A tryptophan on a loop marked the site on the target, a tyrosine specific protein phosphatases domain-containing protein from Micrococcales. An 81-residue minibinder gathered several side chains around its ring and paired with the neighbouring strand. All structures were computed rather than measured, and every verdict on binding was a prediction drawn from them.

Target sequence: MTDTALYAPSWVDKSLLPTELVTMIAPGLYQGGTADDAWLGAATTRRDRDDTSDFDAVVTLFAWALPCSWGVEELRYGFPDAHPDLADMTRVVAAARWAHERWSAGDRVLIRCQAGLNRSGLVTVLVLMLSGRTAHDAIRLVREHRSAYALFNPDFVDWLVDRAPAALASDVVPG

Starting binder: MIIEAESGREFQVQRDLSNDRLLLAAKDPSGEEREPLVPEDAGASEPVHSVDVDGVTIVFPDDDFELTEEELEEIRAALRR

In silico complex, binder last:
């Protein structure tokens, strides 16, 4: 049996795109995009923070995102939606650990990027794997809740399957 | 964490892993906010308006932003906790 569930469809059907800016992936854990992102065609002006007041902690993976609401704890690490070699994957893992710690403590945690598909999917899967899920199971969960098109970047999928288990097992946590 | 200074201003810092920096936001007593300088703006060129606190760079929200010595020490103390 071919495991077509590991990789997203190679073509985009409008029905595969998320219908909401933010989606709950598991109780207290959310994945999303940004309302100020140019990907959605919205012109952005830097007058207001994003409305993130429903969350206690936010990981922001899109460098151009407006800041979170006052009082929200935010960690930012913008990196390209491309091959993992173009990012510092040690910092990506650190972002996931930061989020997992807060989610484990009972916080409402949002992991966001531009469209809320690839970079946010990557880190959300890492958080789920830190809670004991396999990469395959975590990818399936993200796609069930967010979108079948989530994690359509095959290089992120390959990294999650092949490299993430070792990376998460490491005792060395960057700064 | 929100830092409430004796001056009546409030401060908040965000962690930015791209440049190993903290980004400072402020709210004055009237409630007017100064948004943190997000990485697109902060990383466009050097130099950036910032201060070093115990080896960590804190980037100010804009180029005319200032802290009093007392506010800086209150932020330093809060970061040590």
């Amino acid at each position: 049996m071919t495991d077509t569930a590991l990789y997203a469809p190679s073509w985009v059907d409008k029905s595969l795109l998320p219908t909401e800016l933010v989606t709950m992936i598991a109780p207290g854990l959310y994945q999303g995009g940004t309302a100020d992102d140019a990907w959605l065609g919205a012109a952005t002006t830097r007058r207001d923070r994003d409305d993130t007041s429903d969350f206690d902690a936010v990981v922001t993976l899109f460098a151009w995102a407006l800041p979170c609401s006052w009082g929200v704890e935010e960690l930012r690490y913008g990196f390209p939606d491309a091959h993992p070699d173009l990012a510092d994957m040690t910092r990506v893992v650190a972002a996931a650990r930061w989020a997992h710690e807060r989610w484990s403590a009972g916080d409402r945690v949002l992991i966001r990027c531009q469209a809320g598909l690839n970079r946010s999917g990557l880190v959300t899967v890492l958080v789920l794997m830190l809670s004991g899920r396999t990469a395959h199971d975590a990818i399936r969960l993200v796609r069930e809740h967010r979108s079948a098109y989530a994690l359509f970047n095959p290089d992120f999928v390959d990294w999650l399957v092949d490299r993430a288990p070792a990376a998460l097992a490491s005792d060395v946590v960057p700064g | 964490m929100i830092i409430e200074a004796e001056s009546g201003r409030e401060f908040q810092v965000q962690r930015d892993l791209s440049n190993d920096r903290l980004l400072l936001a402020a709210k004055d007593p009237s409630g007017e906010e100064r948004e943190p300088l997000v990485p697109e703006d902060a990383g466009a060129s050097e130099p950036v308006h910032s201060v070093d606190v115990d080896g960590v760079t804190i980037v100010f929200p804009d180029d005319d932003f200032e802290l009093t010595e007392e506010e800086l020490e209150e932020i330093r103390a809060a970061l040590r906790r």

Of the residues named below, those numbered 48 or higher belonged to the target, and the rest to the binder. Each variant was built on, and compared with, the best design so far.

The first change, p.Leu17Glu, replaced a binder loop leucine that lay against the target's Leu75, Tyr77 and Arg91, with backbone hydrogen bonds to Arg76 and Arg91. The predicted call: far worse. No reliable pose emerged; a carboxylate probably suited this largely nonpolar patch poorly.

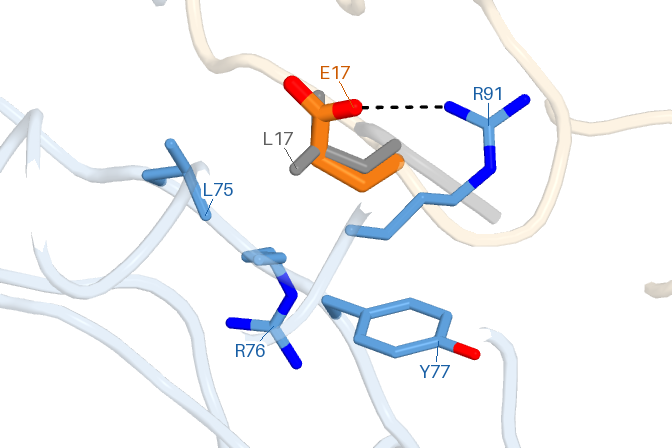
Close-up of p.Leu17Glu, old side chain gray and new orange, with the target's Leu75, Arg76, Tyr77 and Arg91 in blue. The close-ups each come from a single predicted structure, whose polar contacts are dashed; a bond that most other predictions lack is treated as absent in the text.

Next, p.Lys27Ile and p.Arg34Gln altered a strand lysine resting on the target's Trp70 and an arginine without steady contacts. This variant lost much of its predicted affinity and could not be placed confidently. Lysine's long chain may have mattered against the ring, though neither change was isolated.

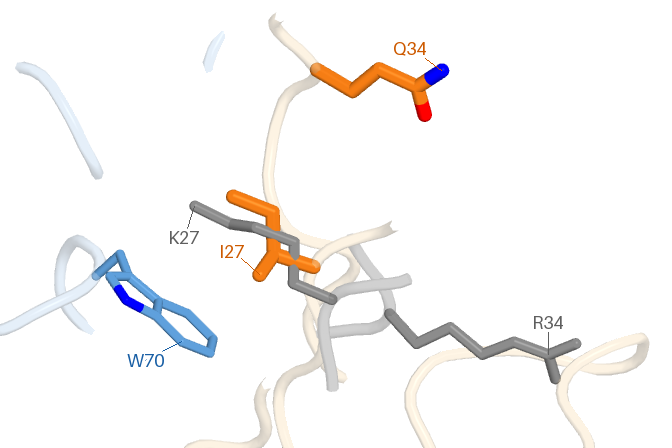
The changes p.Lys27Ile and p.Arg34Gln, with Trp70.

The pair p.Leu17Arg and p.Glu33Asp replaced the leucine on Leu75 and Tyr77 and shortened a strand glutamate salt-bridged to Arg49. With both, the modelled complex seemed far more loosely bound. Its pose was uncertain, but repulsion between Arg17 and the target's Arg91 was a plausible contributor.

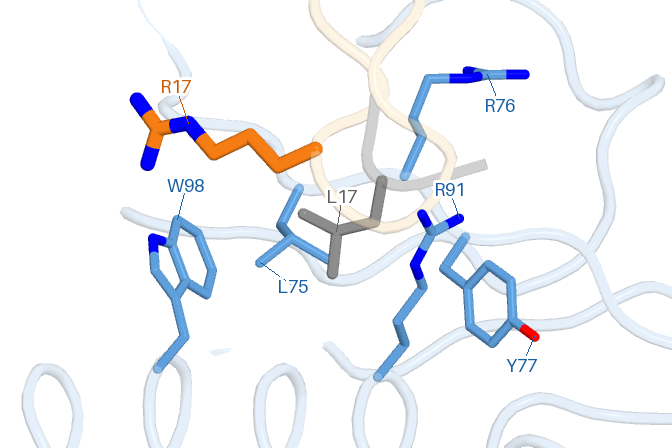
The change p.Leu17Arg, with Leu75, Tyr77 and Arg91.

Then p.Glu33Asp, again at the Arg49 bridge, accompanied p.Ala26Met, at a strand alanine grazing Trp70. Swapping these in was predicted to leave a much weaker binder. No dependable structure showed whether shorter reach or added bulk was responsible.

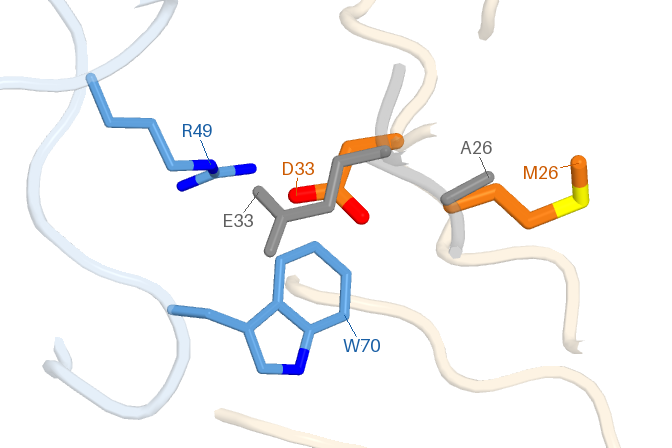
The changes p.Glu33Asp and p.Ala26Met, with Arg49 and Trp70.

The change p.Arg15Tyr fell on the binder's pairing strand, where the arginine's backbone hydrogen-bonded to Glu74 and Arg76. Grafting it on loosened the predicted grip. Tyrosine kept those bonds and touched Leu75, but, amid gains elsewhere, Gln12 lost its bond to Gly71. The rigid ring may have nudged the strand.

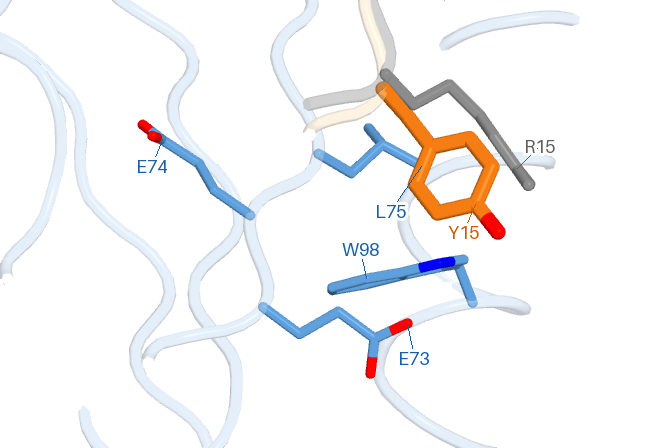
The change p.Arg15Tyr, with Glu74, Leu75 and Trp98.

Together, p.Asp16Ala and p.Lys27Ala trimmed a strand aspartate that brushed Arg76 and the lysine on Trp70. The computed call: far worse. The binder found no convincing position, perhaps because alanine left the ring less covered, although the aspartate could also have mattered.

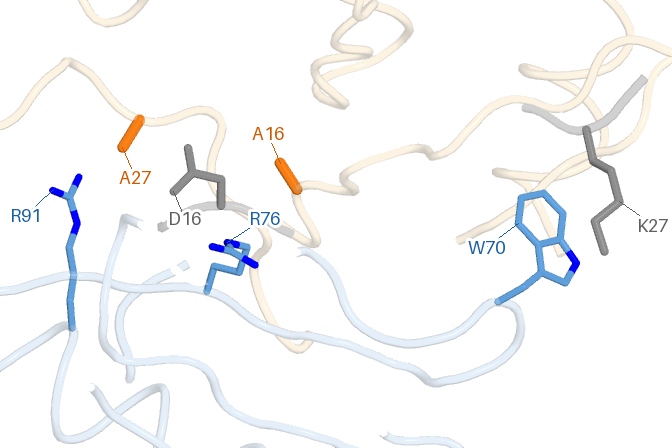
The changes p.Lys27Ala and p.Asp16Ala, laid onto the earlier design's pose, with Trp70, Arg76 and Arg91.

The change p.Arg15Leu replaced the arginine that held Glu74 and Arg76 through its backbone alone. This variant gained predicted affinity and became the best design so far. Leucine preserved the pairing and met Leu75, suggesting that a compact aliphatic group fitted where tyrosine had not. Elsewhere, the backbone of Met1 bonded to Glu73, and Glu35 approached the like-charged Asp48.

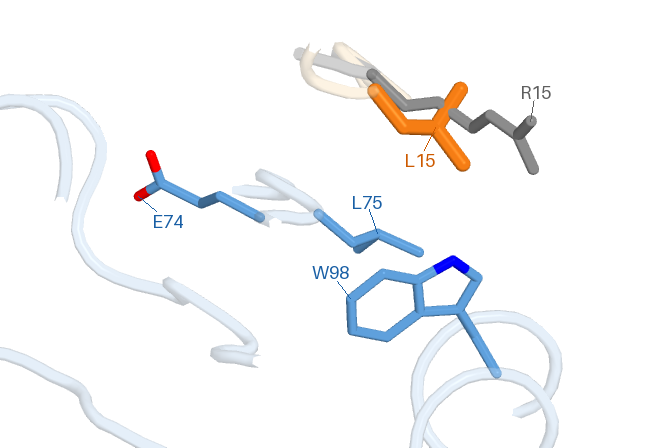
The change p.Arg15Leu, with Glu74, Leu75 and Trp98.

On that background, p.Leu17Glu and p.Glu35Ala replaced the leucine on Leu75 and Tyr77 and the loop glutamate against Asp48 and Arg49. With them, the modelled complex seemed much more loosely bound. Glu17 kept its backbone bonds and formed a salt bridge with Arg91, while Ala35 scarcely reached the target. The bridge may not have repaid the cost of stripping water from a charge.

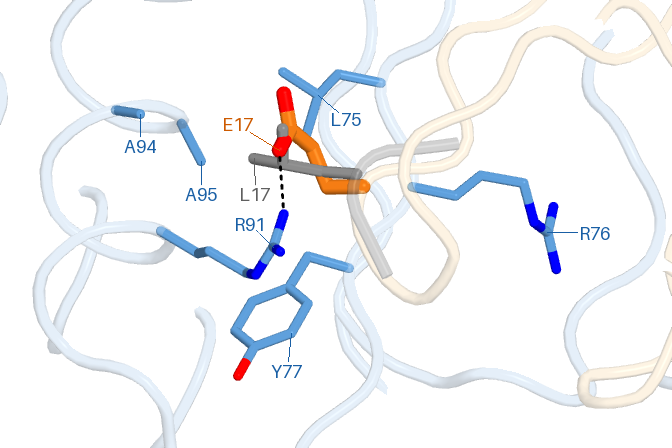
The change p.Leu17Glu, with Leu75, Tyr77 and Arg91.

The changes p.Glu10Gln and p.Ala26Met involved two strand residues, the first lying on Trp70 and the second skimming it. Swapping them in left a much weaker predicted binder. Both contacts persisted, while Ile2 left Gly71 and Ser18 bonded to Gly78; such shifts did not explain the loss.

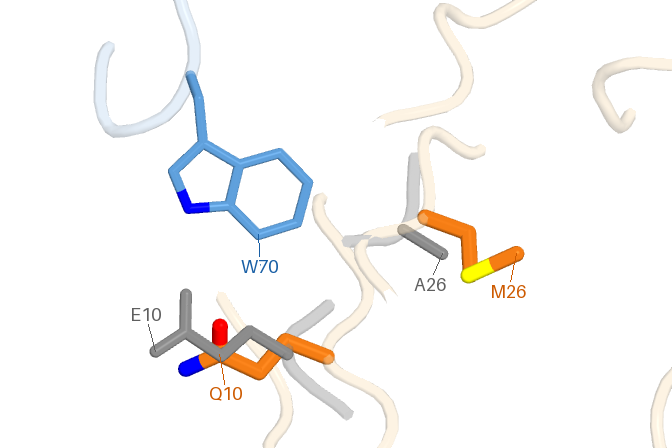
The changes p.Glu10Gln and p.Ala26Met, with Trp70.

Next, p.Lys27Arg and p.Glu40Val changed the lysine on Trp70 and a loop glutamate whose backbone bonded to Trp64. Grafting them on greatly loosened the predicted grip, leaving no trustworthy pose. Positive charge alone may not have sufficed at position 27, though valine could have been responsible instead.

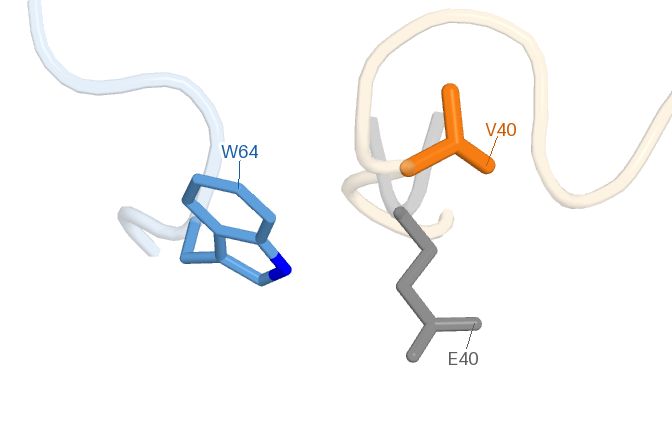
The change p.Glu40Val, with Trp64.

Alone, p.Lys27Glu reversed the charge lying against Trp70. The predicted call: far worse. No pose was secure, but an electron-rich indole face generally prefers a cation to an anion, a likely reason for the result.

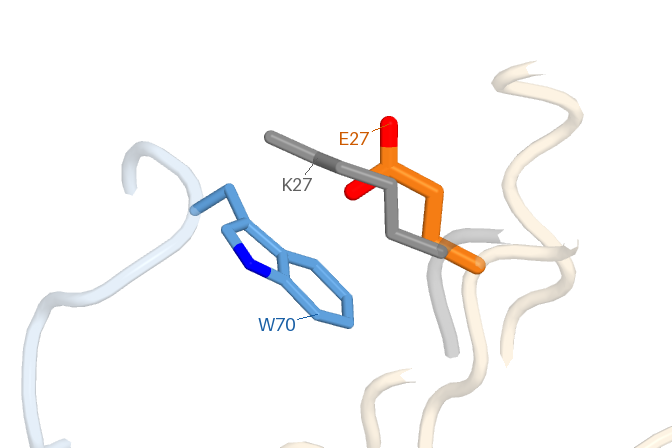
The change p.Lys27Glu, with Trp70.

The change p.Glu35His removed the acid beside Asp48 and Arg49. This variant lost predicted affinity. Histidine hydrogen-bonded to Arg49 and touched Pro67, but the binder's Pro36 and Val38 came away from that proline, and Met1 released Glu73. These losses apparently outweighed any relief of repulsion.

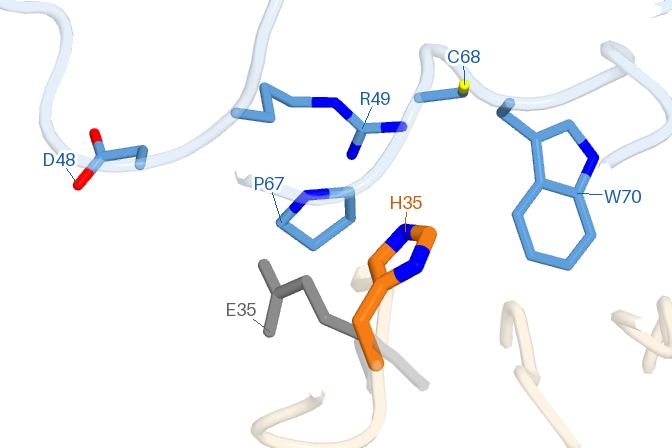
The change p.Glu35His, with Asp48, Arg49 and Pro67.

The pair p.Leu15Ile and p.Glu40Asp reshaped the leucine on Leu75 and shortened the glutamate bonded to Trp64. With both, the modelled complex seemed more tightly bound, and both were carried forward. Ile15 retained its predecessor's contacts and reached Trp98 on a target helix, whereas Asp40 hardly met Trp64. A strand-favoring branched residue plausibly helped, though it was not tested alone.

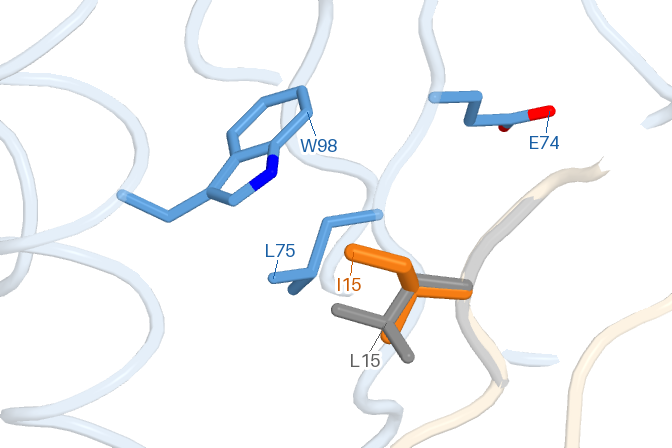
The change p.Leu15Ile, with Glu74, Leu75 and Trp98.

Then p.Leu17Tyr and p.Glu35Ile replaced the leucine on Leu75, Tyr77 and Arg91 and the glutamate near Asp48. Swapping them in was predicted to leave a far weaker binder. Tyr17 additionally reached Ala94 and Pro174, and Ile35 met Pro67 and Trp70, while Pro36 lost Pro67. Either newcomer might have crowded its neighbours despite touching more of the target.

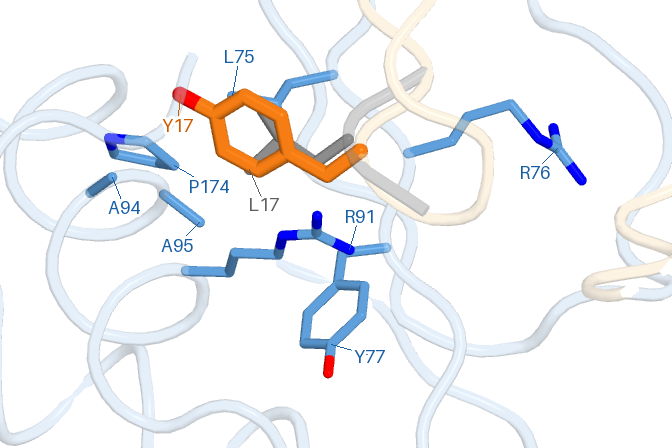
The change p.Leu17Tyr, with Leu75, Tyr77, Arg91, Ala94 and Pro174.

The changes p.Glu35Leu and p.Asp40Tyr removed two loop acids, one beside Asp48 and one just reaching Trp64. Grafting them on improved the predicted grip, giving a new best design so far. Leu35 settled on Pro67, and Tyr40 on Trp64 and Leu66; Ala25 also met Trp70, and Ser18 bonded to Gly78. Trading charge for nonpolar contact probably suited this target loop, although the two contributions could not be separated.

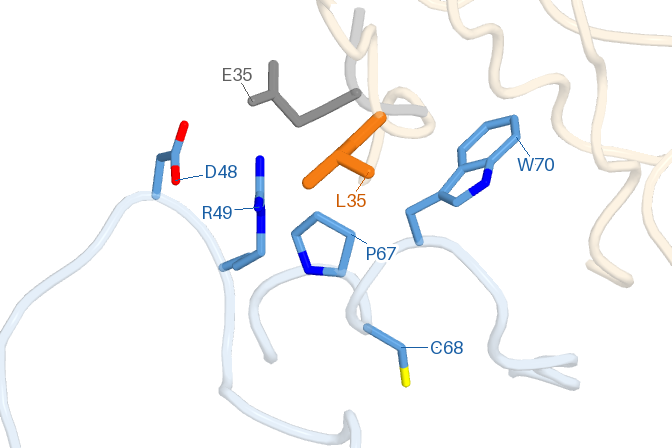
The change p.Glu35Leu, with Asp48, Arg49, Pro67 and Trp70.

Within one binder strand, p.Asp20Pro and p.Ala25Met replaced the salt-bridge partner of Arg91 and the alanine against Trp70. The computed call: far worse. Met25 still touched the ring, but the bridge vanished, Ile15 left Trp98 and Leu35 left Pro67. Lost charge pairing, proline's constrained backbone or methionine's bulk could each have contributed.

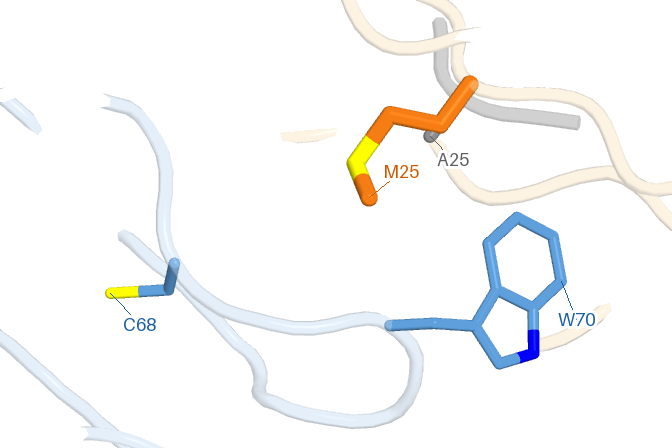
The change p.Ala25Met, with Cys68 and Trp70.

By itself, p.Ala25Lys lengthened that same small residue on Trp70. The variant lost a great deal of predicted affinity. Lysine maintained the contact, but Val38 parted from Arg76, Pro39 from Ala63 and Tyr40 from Leu66, as though the longer chain had displaced the binder's loop.

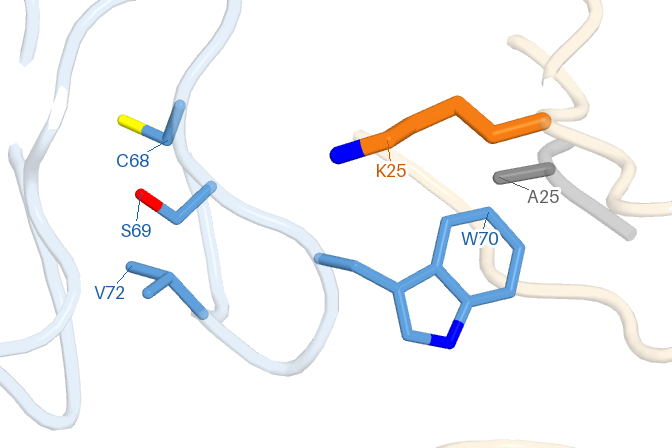
The change p.Ala25Lys, with Cys68, Ser69, Trp70 and Val72.

The pair p.Gln12Met and p.Ala26Gly replaced a strand glutamine, which lay on Trp70 and bonded to the backbone of Gly71 and Val72, and the alanine skimming Trp70. With these, the modelled complex seemed far more loosely bound. Met12 touched all three residues but made no hydrogen bonds, and Ile2 slipped off Trp70. The missing amide was a likely cause, though glycine may also have destabilized its strand.

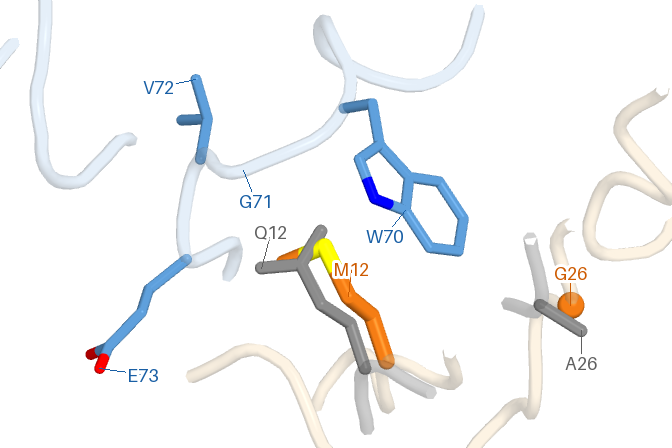
The changes p.Gln12Met and p.Ala26Gly, with Trp70, Gly71 and Val72.

The best design overall carried p.Arg15Ile, p.Glu35Leu and p.Glu40Tyr, and was predicted to bind far better than the start, with a confidently modelled interface.

Final binder: MIIEAESGREFQVQIDLSNDRLLLAAKDPSGEERLPLVPYDAGASEPVHSVDVDGVTIVFPDDDFELTEEELEEIRAALRR

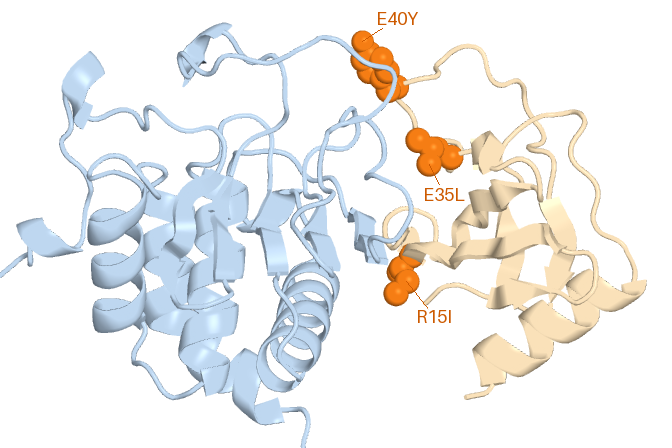
The whole final complex, target pale blue and binder pale orange, with side chains that differ from the start as orange spheres.

The predictions favored a binder that paired its backbone with the target's Glu74 and Arg76 through positions 15 and 17, with aliphatic side chains at both: isoleucine or leucine at 15 against Leu75, and leucine at 17 against Leu75 and Tyr77. Around Trp70 they favored lysine at 27 and a small alanine at 25. Glu10 on the ring, the hydrogen-bonding Gln12 and the Asp20 bridge to Arg91 seemed worth keeping, though each was changed only alongside another residue. Leucine at 35 and tyrosine at 40 were favored together over the target's Trp64, Leu66 and Pro67.

The predictions disfavored charge at 17, tyrosine at 15, an acid at 27, histidine at 35 and long side chains at 25. Less certainly, they argued against an aromatic ring at 17 or replacing Ala26. Added contacts alone did not ensure tighter predicted binding; the side chain also had to suit its patch in size and polarity.